Researcher: How does a small protein hold on to a surface where greasy helix faces and a strand lie among charged side chains? It has to cover the nonpolar parts without stranding the charges. The target is an NAD(P)-dependent oxidoreductase from Actinomycetes, and the binder is an 88-residue miniprotein.

Target: MPYGKEPIATYSDGVAVIVAAMRRHGVRRLVAVSSSALDPRPYPDAGFLFNRVLRPYVVKVLGRTTYDDMRRMERAIVASEVDWTIVRPGGLYDLPEATDYTLVEGRAEGRFTARADLAASLLRLLDDDRFVHRTVGVMTTVANPTVLQLIRREAFAKR

Starting binder: SKKRRKKFLKLIRKFLFAVLKAIKEVRKDDSLSDKEKKKKLRKKIEKVLVKYLRKAQQLGFGIVFVVPHTKRFVKIPKKLKKFAEDVN

Modelled complex:
């Protein structure tokens, strides 16, 4: 994820290009990845400090420009004439295979989503008309990383 | 910025071409039944998606993922190619 103080329009401008190409080629189905961080409601199992202090600080201060652009992307998708589904995963990490992940309309409880589970859910949603014009949550419920494991993995991946 | 948008759209095109390659490889495999081809293709596309999601994170993108209705592009790969070339 890009961090910084400069306004970001990558997601909103990119989606506009993609939707225009979809119209030119008669493509209707769009499954787009957003973030669970855009849901303002507290996460019950995360505790008071996480919900009232840490999460608001990360979302509104550290990640503000990125999440603001993601909100604009979501609004542009909703305003489009396409058959959209918006997927809001948690923090991404890797597992070797997909699991029995949670997929629900609206918000899924959890903190993390394995990339294998996200990939499987995207393919599942492409052929599922029940979720056209819906936002869905996708969360991995097993083998979640600890925060320390994520920090170590992220540091080595950037090498 | 315009440079980051170009990078993002290039990543999307690379993903779409990887999907196209997977479709063509599976269609050429005459040893597989139609049911086996569908299952193999789904597994191959899931792996392409994982790779794409990881690359996007390394480049600092959240991802707008555009996958047209899969049935149409699996049947007519030339249409997927034309769509992928138009994502600029």

Modeller: Every structure and outcome here is computed, not measured. Each design is compared with the parent, the best one so far.

Researcher: Take F83Y/D86E, in the binder's third helix. Phe83 rests on the target's Ala21, Met22 and Val27, while Asp86 forms a salt bridge with its Arg24 and a hydrogen bond with its His25.

Modeller: That is a large predicted loss, with no reliable placement of the binder. A hydroxyl may be unwelcome in the nonpolar patch, or the longer acid may miss its partners. The paired swaps can't be separated.

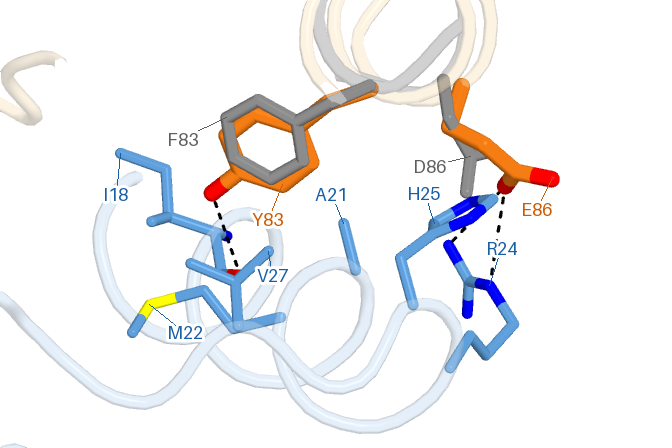
F83Y/D86E near the target's Met22, Arg24 and His25, with old side chains gray, new ones orange and target residues blue. Throughout, dashed lines are the polar contacts of just the one model drawn; the text goes by what most predictions agree on, which may be fewer bonds.

Researcher: What about D86F/N88D? Asp86 has those polar partners, and the binder's Asn88 just grazes the target's Val17.

Modeller: The design scores far below the parent, and its position on the target is again uncertain. Phenylalanine cannot make a salt bridge, which may matter, though the new charge at 88 could contribute.

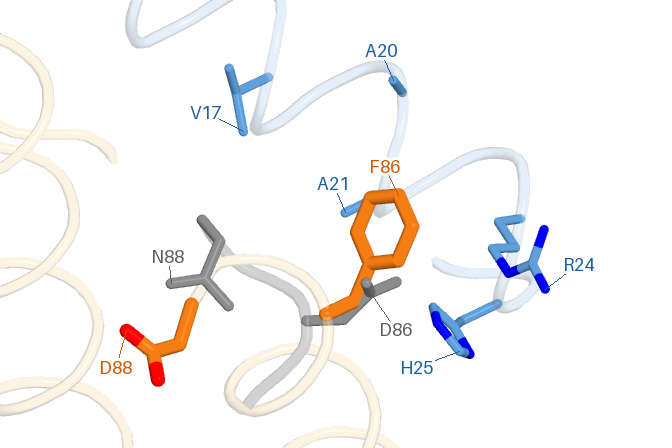
D86F/N88D with the target's Val17, Arg24 and His25.

Researcher: H69N changes a binder loop residue that brushes the target's Arg29, Leu126 and Asp127.

Modeller: It is expected to enhance affinity, and becomes the parent. Asn69 makes no consistent contact. Elsewhere, the binder's Leu53 reaches the target's Ala119, and its Arg4 leaves the target's Pro2. These shifts don't clearly explain the gain.

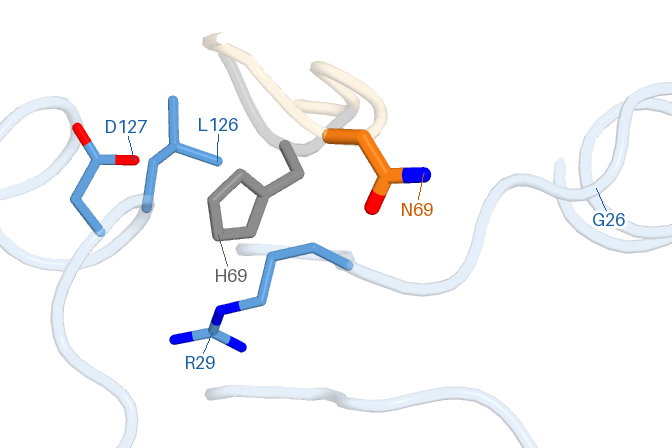
H69N beside the target's Arg29, Leu126 and Asp127.

Researcher: And P68V? Pro68 sits in the binder's strand with no lasting hold on the target.

Modeller: The modelled interaction gets much stronger, so Val68 is carried forward. It settles against the target's Met22, although the Leu53 contact just gained disappears. Valine favors strand geometry and has the backbone NH that proline lacks, so it probably steadies the strand as well as adding nonpolar contact.

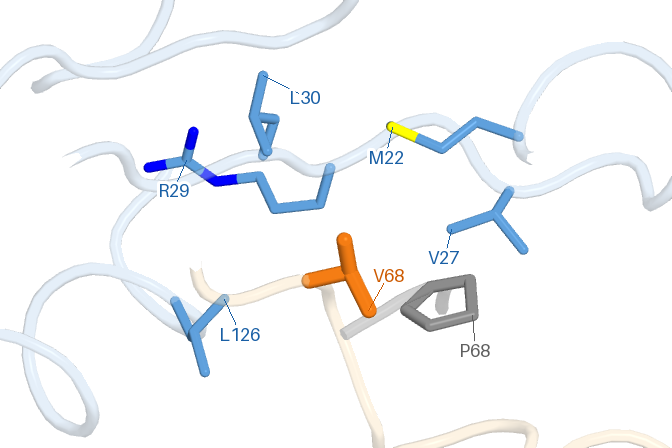
P68V near the target's Met22, Val27 and Leu30, with the old binder overlaid on the new pose.

Researcher: In R42M/K71A, the binder's Arg42 lies against the target's Leu123, and its Lys71 pairs with the target's Asp127.

Modeller: This is predicted to diminish binding. Met42 only skims that leucine, and Ala71 loses the salt bridge with nothing in its place. Either loss could be responsible.

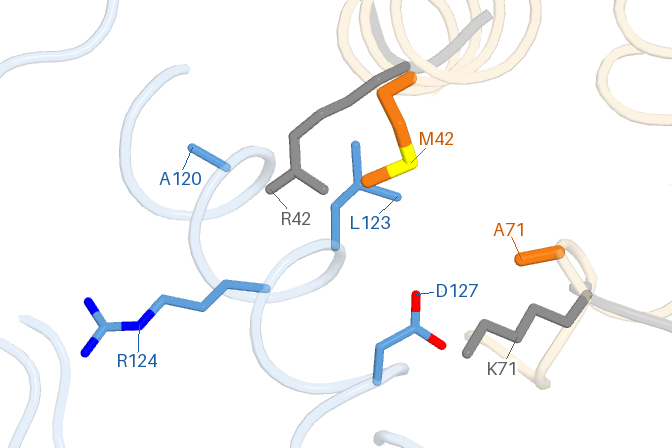
R42M/K71A with the target's Leu123 and Asp127.

Researcher: V66I adds a carbon to a binder strand residue that meets the target's Ile18 and Leu30.

Modeller: Predicted affinity is essentially unchanged, and the parent stays. Ile66 keeps both partners and reaches the target's Ala32, while the binder's Arg54 eases off the target's Arg115. There seems to be room for the extra carbon, but no reward.

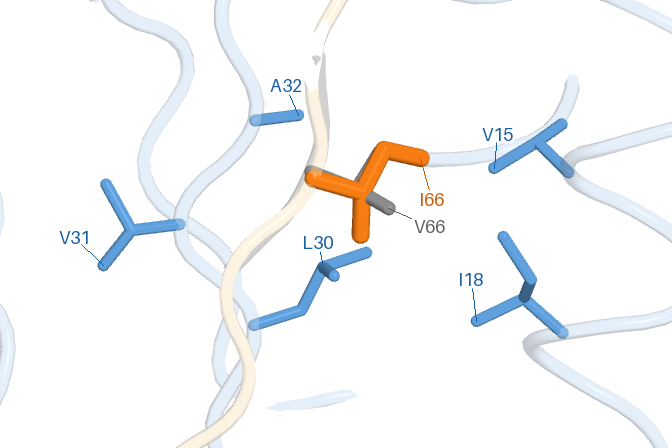
V66I among the target's Ile18, Leu30 and Ala32.

Researcher: R72D reverses a charge in the binder's loop, where Arg72 hydrogen-bonds to the backbone of the target's Gly26.

Modeller: It scores level with the parent and isn't kept. Asp72 has no stable partner, so the hydrogen bond apparently contributes little, perhaps because water can replace it.

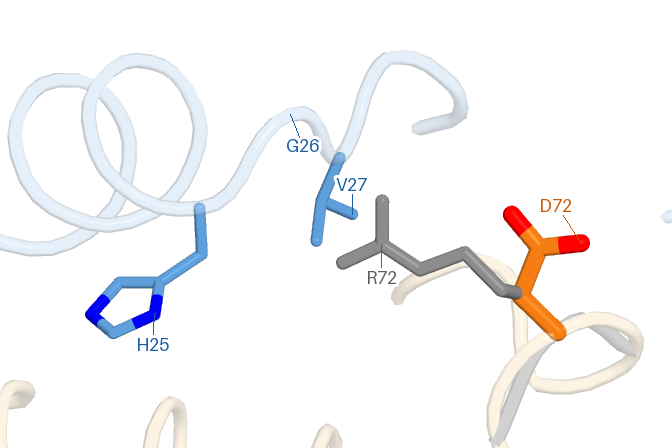
R72D near the target's Gly26.

Researcher: How does V50G/D86G fare? Val50, in the binder's second helix, touches the target's Arg115 and Ala116, and Asp86 still engages its Arg24 and His25.

Modeller: It is expected to reduce affinity sharply, and no dependable bound arrangement emerges. Glycine removes both side chains and tends to loosen helices, so contacts and fold may both suffer.

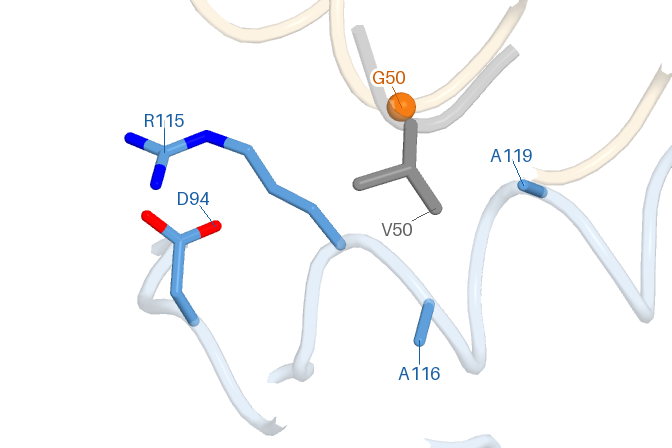
The V50G swap with the target's Arg115 and Ala116.

Researcher: Consider F65M/F83V. The binder's Phe65 leans on the target's Val33 and bonds to it backbone to backbone. Phe83 now covers the target's Ala21, Met22, His25 and Val27.

Modeller: The result is a predicted loss, though both new residues keep the same partners. The binder's Lys82 and Val87 pick up the target's His25 and Ile18, while its Phe73 and Arg54 lose touch with the target's Val27 and Arg115. Smaller side chains may cover the same ground less fully, but neither swap is isolated.

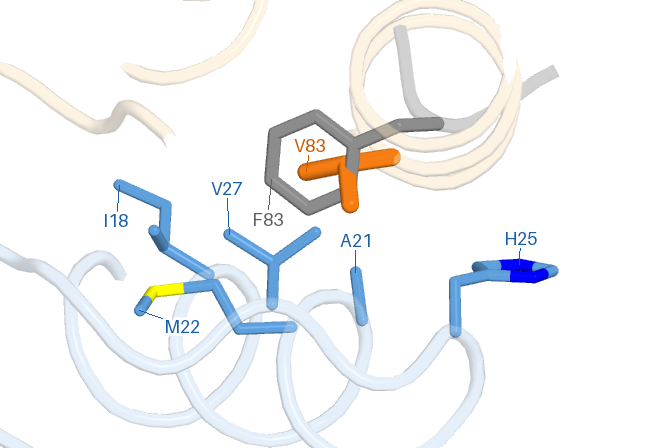
The F83V swap with the target's Ala21, Met22, His25 and Val27.

Researcher: R72E puts a longer acid in place of the arginine that bonds to the target's Gly26.

Modeller: The modelled interaction holds steady, and the parent remains. Like aspartate, Glu72 finds no regular partner, which again suggests a dispensable hydrogen bond.

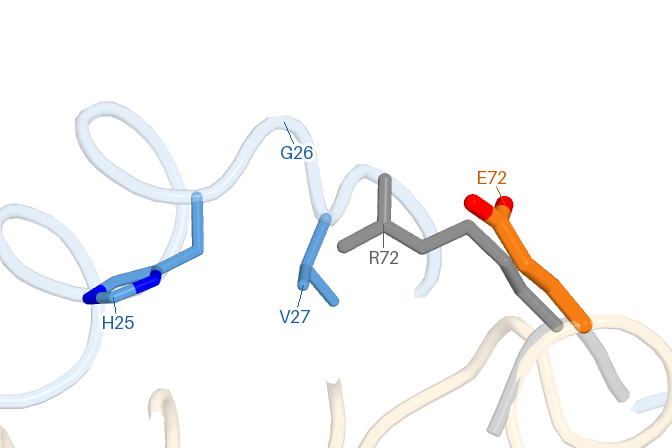
R72E beside the target's His25, Gly26 and Val27.

Researcher: What of F61M? The binder's Phe61 sits against the target's Thr10 and Tyr11, with a backbone hydrogen bond to the tyrosine.

Modeller: No real change in binding is predicted, so it isn't adopted. Met61 only brushes that tyrosine, while the binder's Leu53 gains the target's Arg115. The ring appears not to be essential.

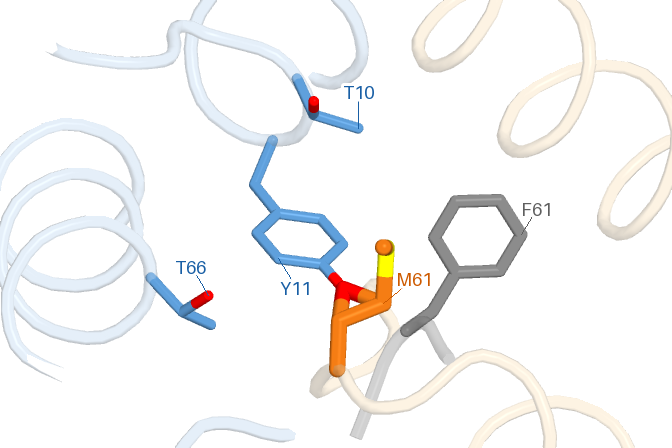
F61M with the target's Thr10 and Tyr11.

Researcher: V50W/V68M enlarges the binder's Val50, next to the target's Arg115 and Ala116, and its Val68, on the target's Met22.

Modeller: The modelled interaction gets much weaker. Trp50 meets the target's Pro96 and Ala116. Met68 gives up Met22 for the target's Leu126 and a backbone bond to its Arg29. The binder's Leu53 and Gln57 gain contacts, but its Ile63 and Val64 lose the target's Ser35 and Met70. The added bulk probably shifts the fit, through either swap or both.

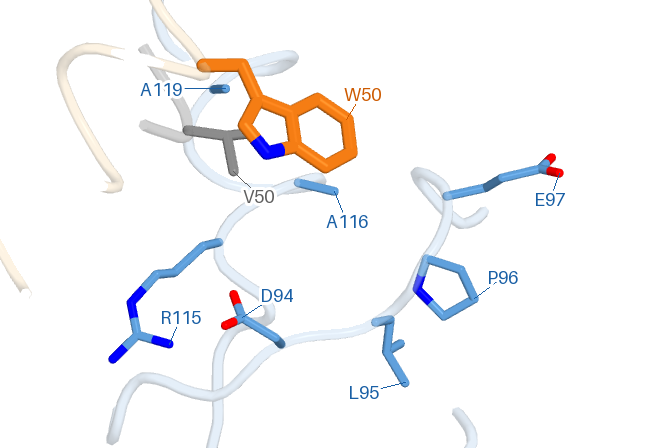
The V50W swap near the target's Pro96, Arg115 and Ala116.

Researcher: In F8Y/L49Y, the binder's Phe8 lies on the target's Tyr11 and Gly14, and its Leu49 on the target's Ala119, Leu122 and Leu123.

Modeller: The pair scores about the same as the parent, which stands. Both tyrosines retain those neighbors, and Tyr8 adds the target's Thr10. Their rings can presumably supply the nonpolar contact while the hydroxyls stay wet.

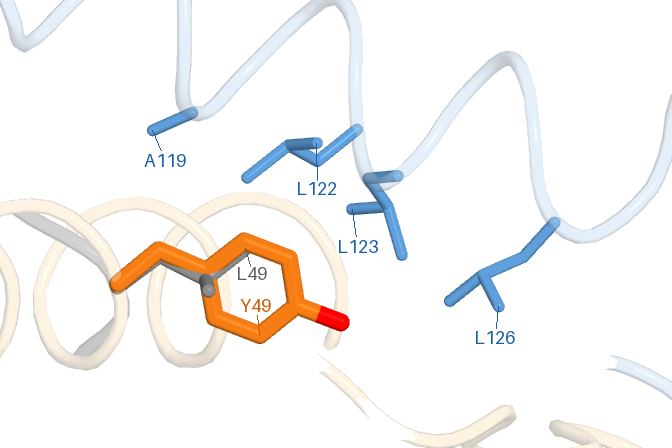
The L49Y swap with the target's Ala119, Leu122 and Leu123.

Researcher: And R72I/F83W? Arg72 has its bond to the target's Gly26, and Phe83 its patch around the target's Met22 and Val27.

Modeller: This is predicted to diminish binding greatly. Ile72 has no settled contact, Trp83 trades the target's Val27 for its Ile18, and the binder's Val68 comes off the target's Met22. Since acids at 72 are tolerated, crowding by tryptophan is the likelier cause, although an exposed isoleucine could also hurt.

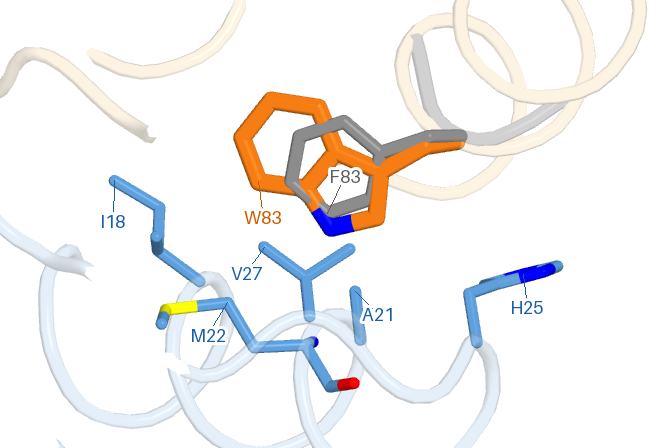
The F83W swap among the target's Ile18, Met22 and Val27.

Researcher: N88S shortens the binder's C-terminal residue, which is only in glancing contact with the target's Val17.

Modeller: It is expected to reduce affinity. Ser88 grazes the same valine, so the contacts offer no explanation.

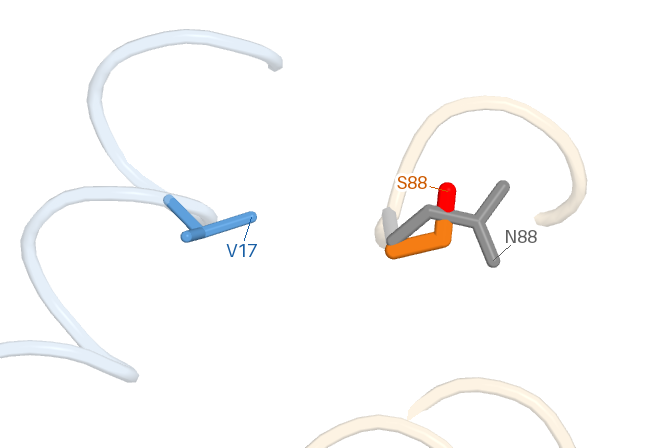
N88S next to the target's Val17.

Researcher: I63P/T70F alters the loops flanking the binder's strand. Ile63 touches the target's Ser34, Ser35, Pro89 and Leu92, while Thr70 has no persistent contact in this parent.

Modeller: That gives a predicted gain, and this design becomes the parent. Pro63 keeps only the target's Leu92, but Phe70 lies across its Leu123 and Leu126, and the binder's Leu53 regains the target's Ala119. A ring covering those leucines is a plausible reason, though proline may help by stiffening its loop.

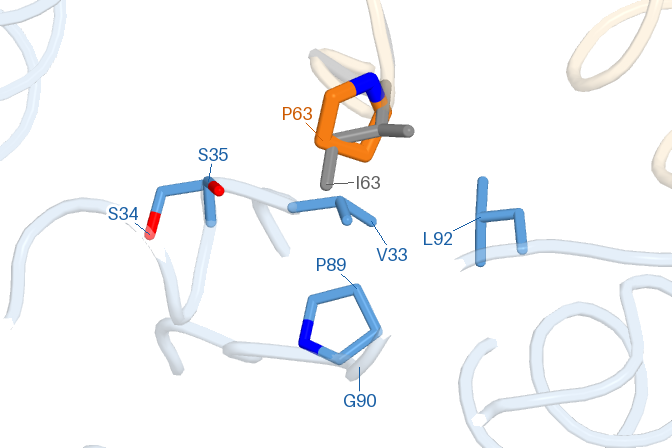
The I63P swap near the target's Ser34, Ser35, Pro89 and Leu92.

Researcher: P63M then replaces that proline, whose partner is the target's Leu92.

Modeller: Predicted affinity hardly moves, so proline stays. Met63 spreads over the target's Val33, Ser34, Ser35, Pro89 and Leu92 without benefit. This suggests that neither broad contact nor proline's rigidity is decisive here, and points indirectly to Phe70 for the previous gain.

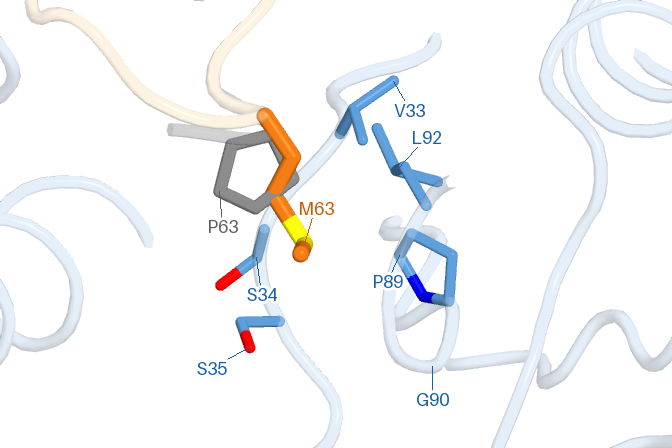
P63M with the target's Val33, Ser34, Ser35, Pro89 and Leu92.

Researcher: Which design is best overall?

Modeller: The one carrying I63P/P68V/H69N/T70F. It scores far above the start, and its interface is confidently predicted.

Final binder: SKKRRKKFLKLIRKFLFAVLKAIKEVRKDDSLSDKEKKKKLRKKIEKVLVKYLRKAQQLGFGPVFVVVNFKRFVKIPKKLKKFAEDVN

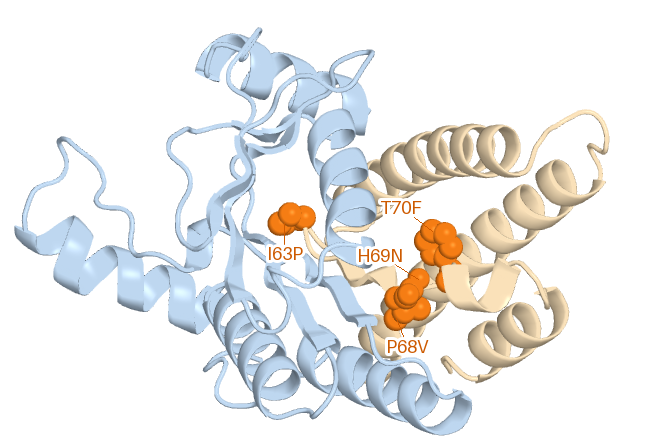
The final complex, with the target pale blue, the binder pale orange and side chains that differ from the start as orange spheres.

Researcher: So what does this target want from a binder?

Modeller: The predictions favor a strand running along the target's own, with nonpolar side chains covering the nearby helices. In the final model, the binder's Phe65, Val67 and Asn69 make backbone hydrogen bonds with the target's Val33, Val31 and Arg29. The clearest single-swap gains are valine over proline at 68, facing the target's Met22 and Val27, and asparagine over histidine at 69. An aromatic ring at 70 appears to suit the target's Leu123 and Leu126.

The binder's Phe8 and Leu9 cover the target helix around Gly14, and its Leu49, Val50 and Leu53 cover the one around Ala119. The models also favor keeping a compact Val50, Phe83 on the patch at the target's Met22, Asp86 by its Arg24 and His25, and the binder's Arg42 and Lys71, although all that evidence comes from paired swaps. Asn88 is preferred to serine for unclear reasons.

Binder positions 61, 63, 66 and 72 accept the single swaps tried, and 8 and 49 accept tyrosines together. The predictions argue against proline at 68 and caution against glycine or great bulk at 50, resizing the side chain at 83, and disturbing the salt bridges. Extra contacts alone do not ensure a predicted gain.